The surface this antibody Fv covers is a set of β-strands and a neighbouring helix on an ABM domain-containing protein from Chloroflexota.

Target sequence: MIARIWRGILRVNVSEDYLRHLGESVIPAYRAAEGNQSIHILLDAQGEFVTILLLSFWESRAALEAFRDPHKLASEAATVYEVAAAEKAAGA

Starting Fv: VH: EVKLQESGPGLVAPSQSLSITCTVSGFSLTSYNVNWVRQPPGKGLEWLGMIQTGGTTYYNSALKSRLSISKDNSKSQVFLKMNSLQTDDTARYYCARMPKSYNDGAISYWGQGTSVTVSS VL: DIELTQSPASLAVSLGQRATISCRASKSVEVGEFALLFWYQQKPGQPPKLLIYLGSNRASGVPDRFWGSGSGTDFTLNIHPVEEEDAATYYCQHISDTPYTFGAGTKLEIK

Modelled complex:
């Protein structure tokens, strides 16, 4: 399993509009991609700025490399990791 | 296509007020922040201020008492007003669009600017 | 206000050599891991053109001979090799806090 982390920064006043765009256009493309396991949007407010972390999990490097990110998030702002361990709490 | 076009009076007498209109196309003023920048002849760039999507404004500290920025979202226009003009306010005045995400750059869409001369 | 001091105010560089332009901020221009510092090129009669964003990233269409480096308060724009078309004035700007101050500019001439 492969994780991809993309980091970005924007002003707080445009963050709600940007997040709506991500939810309406970007997230569905990730979820429809073959081999995508999940995608998460994480936020950290820093004064008048918001940093965004897009965390996605993929079956393999091949699946990730085949994905054509429609948002074209800058590749130098993204890092790819092998997942060494993953555990989730059991659902009810 | 993203475009910004400044329109101003050209020549203004000292002590009068300056009004410049920035007309934008290819994007919505409800989605992007807009900056004003000026440049006196043969001199450097000076940031004047910004209007955010919701209408909040920020100004150059030295000019704040004389500046006003406003907009009309429905007309796709941003307005710059400066009071009490002096000859050293002679400059080319630009409007420019900020990106949403700074991973896509910073001010990369500029108008051509409009020249304003303050002279009797 | 954060002041940006550019040096030198002007320089003359031979074709094919390196031009190095400094921008020093009176206070850190970083937010999180991001340097909110930008470089522009301006030729006479034209609006400024973005060259470098977030300290070190080239804007679309900018040749590899331009690169930015630095962090915190000290930033550098490098041009190597210098070509005839690089004769221009170069400005740094920060957007870490308002006002979004520009440096005073550095004029590059080709000798």
């Amino acid at each position: 399993m492969i994780a991809r982390i993309w980091r970005g920064i924007l002003r707080v006043n445009v963050s709600e509009d940007y997040l709506r765009h991500l939810g309406e256009s970007v997230i569905p493309a990730y979820r429809a991609a073959e081999g995508n396991q999940s995608i998460h949007i994480l936020l950290d407010a820093q004064g008048e700025f918001v940093t965004i972390l897009l965390l996605s999990f993929w079956e393999s490097r091949a699946a990730l490399e085949a994905f054509r990110d429609p948002h074209k998030l800058a590749s130098e702002a993204a890092t790819v990791y092998e997942v060494a361990a993953a555990e989730k709490a059991a659902g009810a | 296509e993203v475009k910004l076009q400044e329109s101003g009076p050209g020549l203004v007498a000292p002590s009068q007020s300056l009004s410049i209109t920035c007309t934008v196309s290819g994007f919505s003023l409800t989605s992007y922040n807009v900056n004003w920048v000026r440049q006196p002849p043969g001199k450097g760039l000076e940031w004047l201020g910004m209007i955010q999507t919701g209408g909040t404004t920020y100004y150059n500290s030295a000019l704040k008492s004389r500046l006003s920025i406003s907009k009309d979202n429905s007309k796709s226009q941003v307005f710059l007003k400066m009071n009490s003009l002096q000859t050293d306010d002679t400059a080319r005045y630009y409007c420019a669009r900020m990106p949403k995400s700074y991973n896509d750059g910073a001010i990369s869409y500029w108008g051509q600017g409009t020249s304003v001369t303050v002279s009797s | 206000d954060i002041e940006l001091t550019q040096s030198p105010a002007s320089l003359a560089v031979s074709l094919g050599q390196r031009a190095t332009i400094s921008c020093r901020a009176s206070k850190s221009v970083e937010v999180g891991e991001f340097a909110l510092l930008f470089w522009y090129q301006q030729k006479p009669g034209q609006p400024p053109k973005l060259l470098i964003y977030l300290g070190s990233n080239r804007a679309s269409g900018v040749p590899d001979r331009f690169w930015g480096s630095g962090s915190g308060t000290d930033f550098t724009l490098n041009i190597h090799p210098v070509e005839e078309e690089d004769a221009a004035t170069y400005y740094c700007q920060h957007i870490s806090d308002t006002p979004y101050t520009f440096g005073a500019g550095t004029k590059l001439e080709i000798k």

All structures and binding outcomes here come from computed predictions of the interface, not from measurement. Binder residues carry H: (heavy chain) or L: (light chain) and are numbered sequentially along each chain, not by an antibody scheme. Unprefixed residues belong to the target.

At the start, CDR-H3 lies along the strand from Trp6 to Arg11, CDR-L1 covers Arg7, Ile9 and Phe49, and CDR-H1 and CDR-H2 meet the helix at Asn13. Each trial modifies the parent sequence, meaning the best design so far, and is compared with it.

## Trial 1

This trial evaluates H:Thr53→Asp, H:Tyr102→Ser and L:Tyr100→Asn. The variant is predicted to bind more weakly than the parent sequence.

H:Ser102 keeps the main-chain hydrogen bond to Ile9 and touches Gly8, but lacks the ring that lay against Ile9, Leu10, Arg11 and Phe49. L:Asn100 loses the tyrosine's hydrogen bond to Arg11, while H:Asp53 still bonds to Asn13. Removing the tyrosines is the likely cost, though neither substitution is isolated.

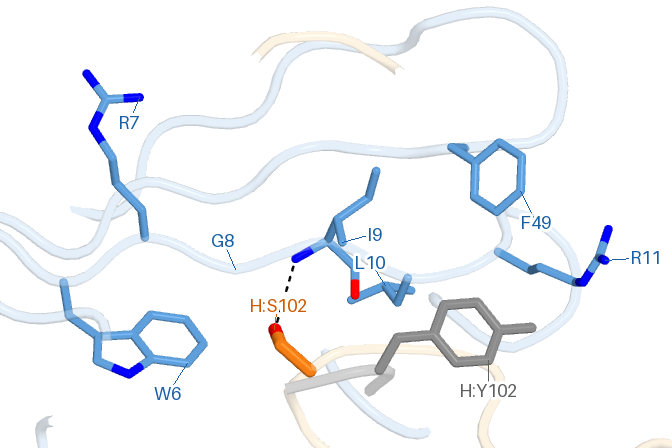
H:Tyr102→Ser near Ile9, Leu10, Arg11 and Phe49, with the old side chain gray, the new one orange and target residues blue. These views use one predicted model apiece and draw its polar contacts as dashes; the text counts only contacts that most of the models share.

## Trial 2

From what the model says, combining H:Asn103→Phe, L:Val31→Leu and L:Ile95→Leu likely diminishes binding greatly.

The variant cannot be placed reliably, so only the old contacts guide us. H:Asn103 fits against Trp6 and Gly8 and hydrogen-bonds to the backbone of Arg7 and Ile9. A phenyl ring cannot make such bonds and may crowd the strand, although the light-chain substitutions near Phe49 could also contribute.

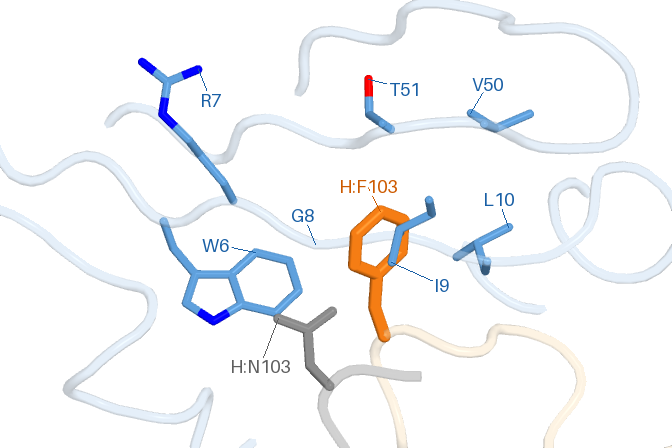
H:Asn103→Phe laid onto the parent's pose, beside Trp6, Arg7, Gly8 and Ile9.

## Trial 3

The modelled interface after H:Tyr102→Val, H:Asn103→Lys and L:Phe34→Gly is plausibly far less stable.

Again, no trustworthy pose emerges. In the parent, L:Phe34 covers Arg7, Gly8, Ile9 and Thr51, and glycine has no side chain to do so. Valine removes another ring, and lysine puts a positive charge near Arg7. Together they probably undo the hold on this strand.

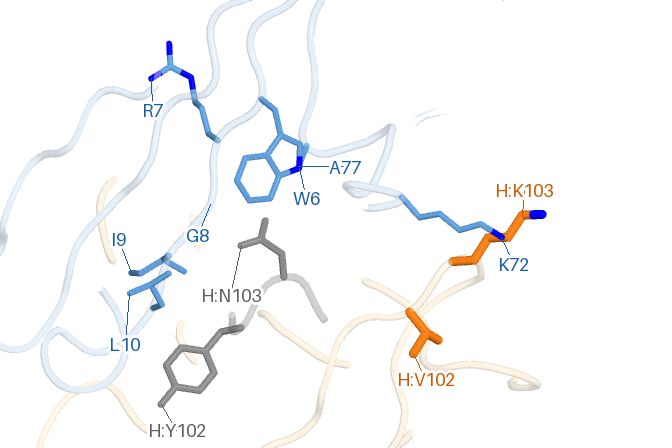
H:Asn103→Lys and H:Tyr102→Val laid onto the parent's pose, along Trp6 to Leu10.

## Trial 4

Predicted binding after H:Tyr58→Ile, L:Tyr53→Phe and L:Ile95→Leu is about the same.

These positions are peripheral. H:Tyr58 only grazes Arg11 and Glu48, and isoleucine makes no lasting contact. Framework position L:53 stays off the target, and either side chain at L:95 just brushes Phe49. H:Gln52 loses its hydrogen bond to Asn13 at no evident cost. The parent sequence stays, as it does after any tie.

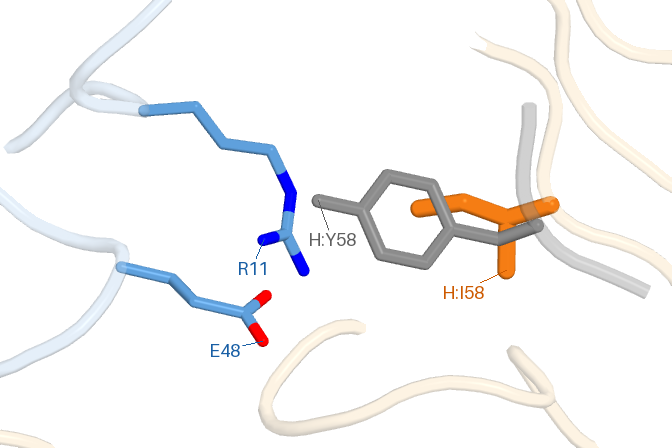
H:Tyr58→Ile with Arg11 and Glu48.

## Trial 5

According to the structural model, L:Asn57→Pro leaves binding essentially unaffected.

This CDR-L2 asparagine makes only glancing contact with Glu76, and proline makes none that persists. Proline restricts the backbone, but this rim position appears to tolerate it.

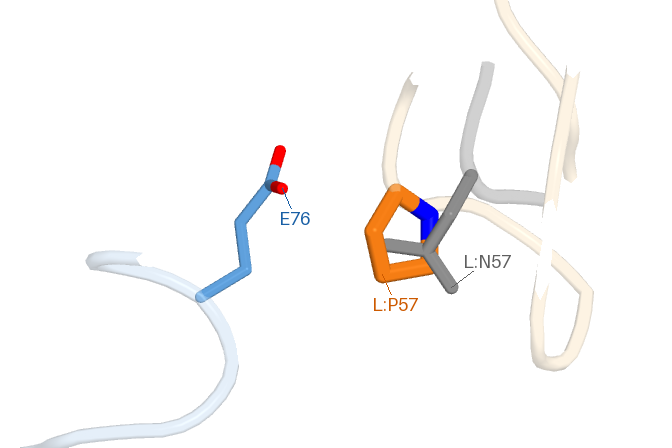
L:Asn57→Pro with Glu76.

## Trial 6

Introduced into the parent sequence, H:Thr53→Pro, H:Ser101→Asn and L:Ser96→Asp produce a predicted loss in binding.

H:Pro53 rests on Val14 but gives up threonine's hydrogen bond to Asn13. H:Asn101 extends serine's contact with Tyr18, hydrogen-bonding to it and reaching Trp6 and Leu10. L:Asp96 only skims Arg11 and Phe49. The lost hydroxyl, a constrained loop or a poorly paired charge may outweigh the new contacts, but the trial cannot separate these effects.

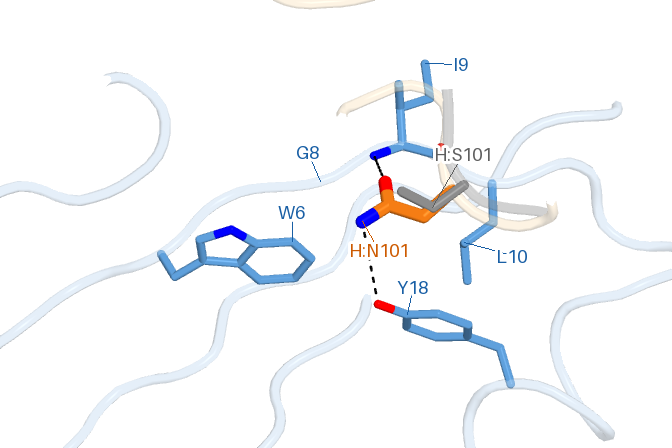
H:Ser101→Asn among Trp6, Leu10 and Tyr18.

## Trial 7

Here H:Gln52→Leu is evaluated alone. The variant is predicted to bind more strongly and becomes the parent sequence.

Glutamine touches Asn13 and hydrogen-bonds to it. Leucine gives up the bond but packs against both Asn13 and Arg11. Arginine has a long aliphatic stem, and covering it may be worth more than a hydrogen bond that water can also supply.

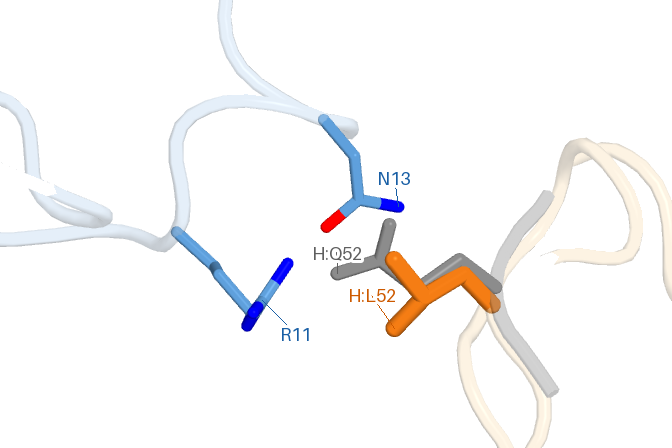
H:Gln52→Leu beside Arg11 and Asn13.

## Trial 8

The model suggests that H:Leu52→Glu, H:Met98→Asp and H:Ser101→Asn together likely enhance binding. All three are carried forward.

H:Glu52 stays against Asn13 and forms a salt bridge with Arg11, though it sits near the like-charged Glu48. H:Asn101 adds packing with Trp6 and Leu10 and hydrogen-bonds to Tyr18 and the Ile9 backbone, as suits an amide that both donates and accepts. Neither residue at H:98 holds a steady contact. The gains apparently outweigh the losses, which include the salt bridge from H:Lys100 to Asp17, but no single substitution can take the credit.

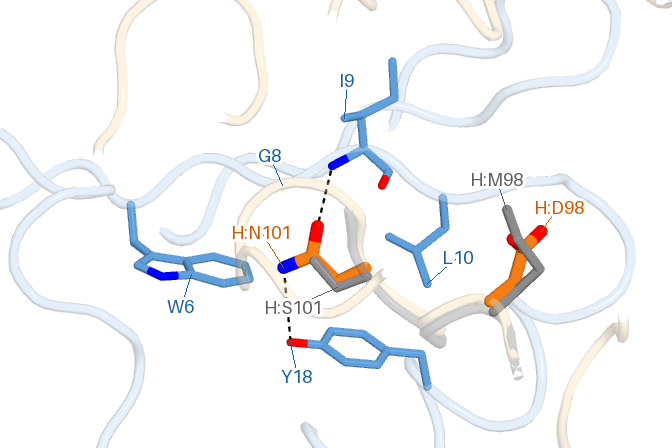
H:Ser101→Asn and H:Met98→Asp, with Trp6, Ile9, Leu10 and Tyr18.

## Trial 9

After H:Thr56→Asn, the computed interface is plausibly as stable as before.

Neither side chain engages the target, so exchanging small polar residues at this CDR-H2 position probably has little to act on.

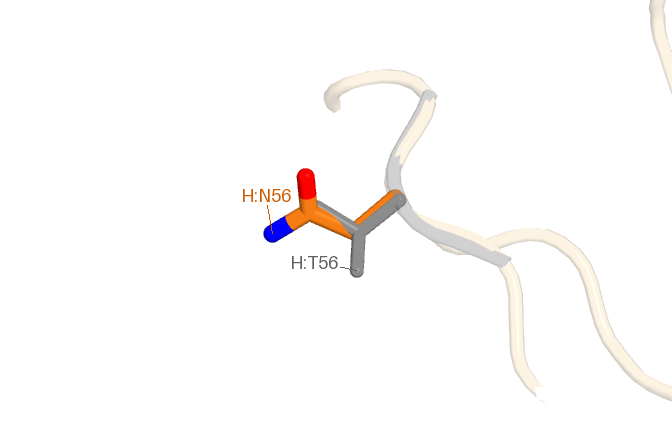
H:Thr56→Asn, with no target residue close enough to draw.

## Trial 10

Binding after H:Asn33→Phe, H:Glu52→Tyr and H:Tyr102→Ile is predicted to be much weaker.

H:Phe33 lies against Arg11 and Asn13 but cannot keep the hydrogen bond to Asn13. H:Tyr52 bonds to Glu48, and the Arg11 salt bridge passes to H:Asp98. H:Ile102 still touches Ile9 and Phe49, yet both it and H:Asn101 lose their hydrogen bonds to the Ile9 backbone. Hydrophobic contact seems a poor replacement for these directional bonds.

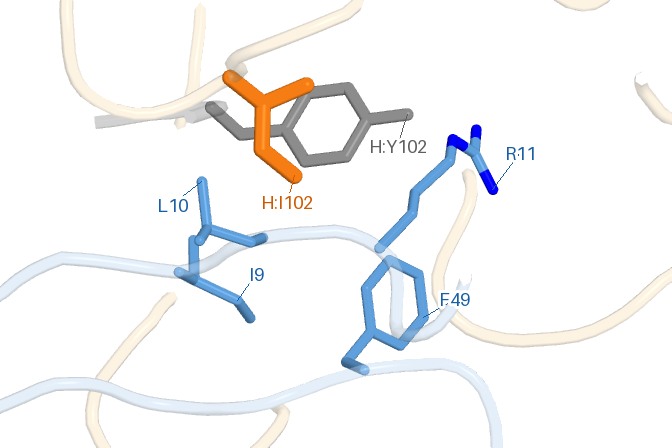
H:Tyr102→Ile with Ile9, Leu10, Arg11 and Phe49.

## Trial 11

In the structural model, the combination of H:Asn33→Asp, L:Gly55→Ala and L:Pro99→Thr sharply decreases binding.

H:Asp33 keeps the hydrogen bond to Asn13, and neither light-chain position has a steady target contact before or after. Elsewhere, Arg11 loses its packing with H:Met50 and its hydrogen bond to L:Tyr100. The contacts do not fully explain so large a drop. Altered loop shape, or another acid near H:Glu52, might contribute.

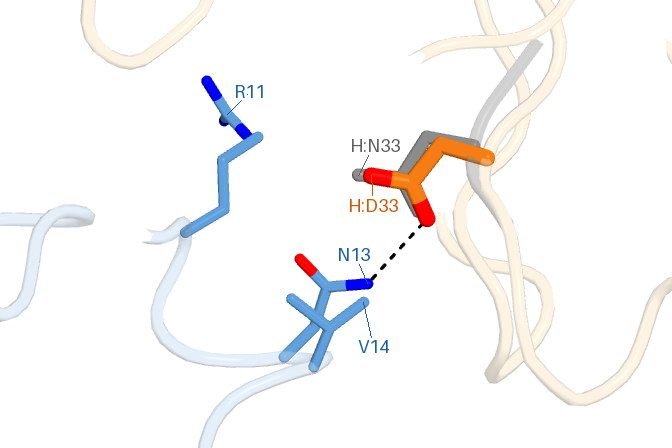
H:Asn33→Asp near Arg11, Asn13 and Val14.

## Trial 12

Placed in the parent sequence, H:Tyr58→Thr produces no net change in predicted binding.

The faint contacts with Arg11 and Glu48 disappear. Arg11 switches its salt bridge from H:Glu52 to H:Asp98 and gains a hydrogen bond with H:Tyr102, suggesting that it can be satisfied in more than one way.

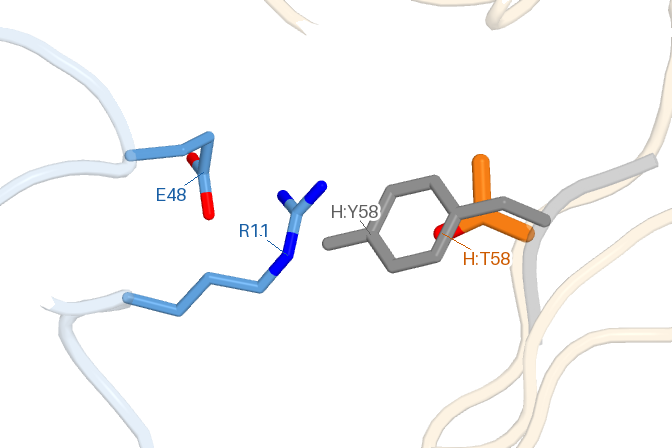
H:Tyr58→Thr with Arg11 and Glu48.

## Trial 13

This trial evaluates H:Asn33→Asp, H:Glu52→Gln and H:Asn101→Ser. The variant is expected to bind more weakly than the parent sequence.

H:52 and H:101 return to their starting residues. Glutamine bonds to Asn13, as does H:Asp33, while H:Asp98 takes over the Arg11 salt bridge. Serine retains only the packing against Tyr18. The loss fits a useful role for H:Asn101, but H:Asp33 also appears in trial 11 and may share the blame.

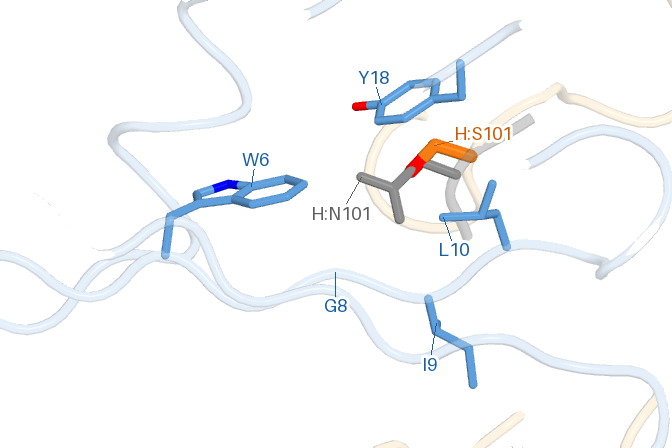
H:Asn101→Ser with Trp6, Ile9, Leu10 and Tyr18.

## Trial 14

Going by the model, L:Val31→Ile likely has no effect on binding.

Both β-branched side chains sit against Ile9, Gln46 and Phe49. The extra carbon seems to fit without reaching anything new.

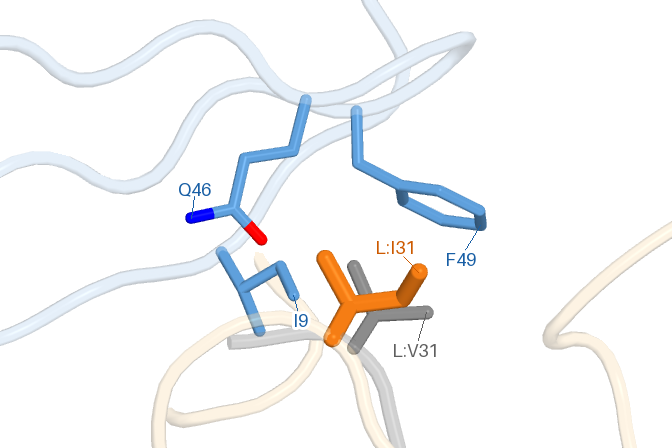
L:Val31→Ile beside Ile9, Gln46 and Phe49.

## Trial 15

With H:Lys100→Glu, H:Asn101→Thr and L:Gly32→Asn, the predicted interface is plausibly less stable.

H:Glu100 loses Val14 and brings an acid towards Asp17. H:Thr101 still touches Leu10 and Tyr18 but lacks asparagine's hydrogen bonds and its reach to Trp6. L:Asn32 gains hydrogen bonds to Arg7, Asp44 and Thr51, while neighbouring L:Glu33 loses its salt bridge to Arg7. The new bonds apparently do not repay the combined losses.

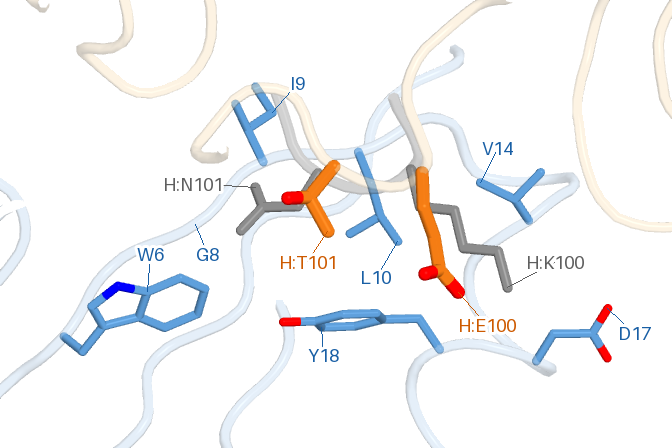
H:Asn101→Thr and H:Lys100→Glu, with Trp6, Leu10, Val14, Asp17 and Tyr18.

## Trial 16

Computed binding after H:Lys100→Pro is about the same.

Proline keeps the contact with Tyr18 and gives up Val14. The lysine no longer pairs with Asp17 in this parent, which may explain why its charge is dispensable.

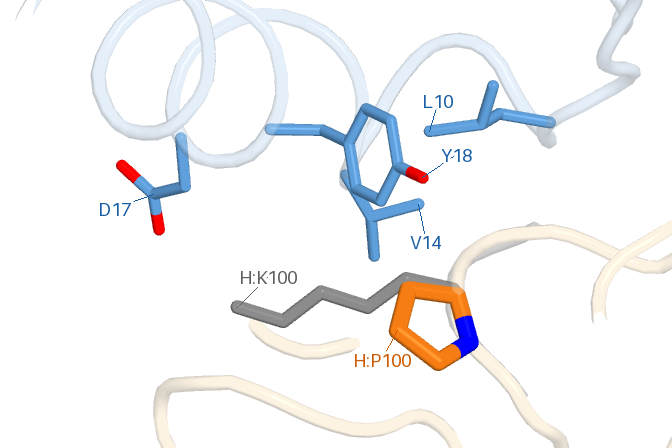
H:Lys100→Pro near Val14, Asp17 and Tyr18.

## Trial 17

According to the structural model, H:Tyr58→Gly, H:Asp104→Ile and L:Leu36→Pro together decrease binding.

L:Pro36 keeps Phe49 but loses leucine's contact with Ile9. H:Ile104 meets Leu73, where aspartate only brushed Tyr18 and Ala74. H:Gly58 is off the target, and Arg11 again switches to H:Asp98. Since that switch and smaller residues at H:58 were tolerated earlier, the likelier causes are reduced cover on Ile9 or backbone effects of proline and glycine, though H:Ile104 cannot be excluded.

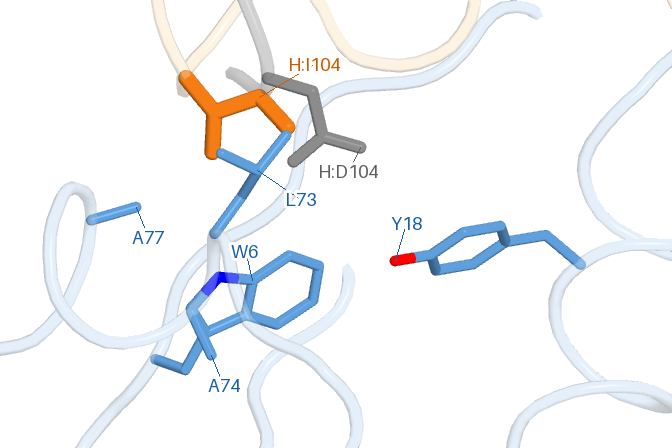
H:Asp104→Ile with Tyr18, Leu73 and Ala74.

## What the predictions favour

The best design overall is that of trial 8: VH: EVKLQESGPGLVAPSQSLSITCTVSGFSLTSYNVNWVRQPPGKGLEWLGMIETGGTTYYNSALKSRLSISKDNSKSQVFLKMNSLQTDDTARYYCARDPKNYNDGAISYWGQGTSVTVSS VL: DIELTQSPASLAVSLGQRATISCRASKSVEVGEFALLFWYQQKPGQPPKLLIYLGSNRASGVPDRFWGSGSGTDFTLNIHPVEEEDAATYYCQHISDTPYTFGAGTKLEIK

It differs from the start by H:Gln52→Glu, H:Met98→Asp and H:Ser101→Asn. Its predicted binding is far stronger than the starting design's, and its interface is modelled with moderate confidence.

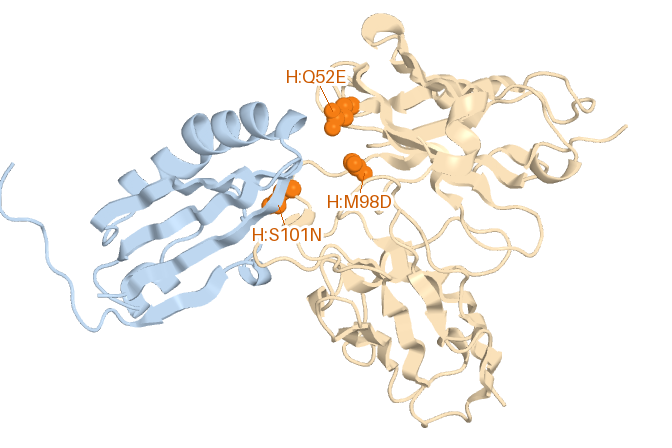
The whole final complex, with the target pale blue, the binder pale orange and side chains that differ from the start as orange spheres.

The predictions favour a binder that hydrogen-bonds to the target's backbone at Arg7 and Ile9 while covering the adjacent hydrophobic surface. That suggests compact amides at H:101 and H:103, aromatic rings at H:102 and L:34, and aliphatic side chains at L:31 and L:36 over Ile9 and Phe49. Most of these preferences are inferred from grouped substitutions.

Around this core, the models favour engaging Arg11 from H:52, by leucine packing (the only isolated gain) or by glutamate in the company of H:Asp98 and H:Asn101. They also favour keeping L:Tyr100 for Arg11, L:Glu33 for Arg7, and small neutral hydrogen-bonding residues at H:33 and H:53 for Asn13.

The single substitutions at H:56, H:58, H:100, L:31 and L:57 make little predicted difference. The changes to avoid are those found in designs predicted to bind more weakly: stripping the interface's aromatic rings, putting bulky residues at H:103, replacing H:Asn33, and giving up hydrogen bonds to the target's strand.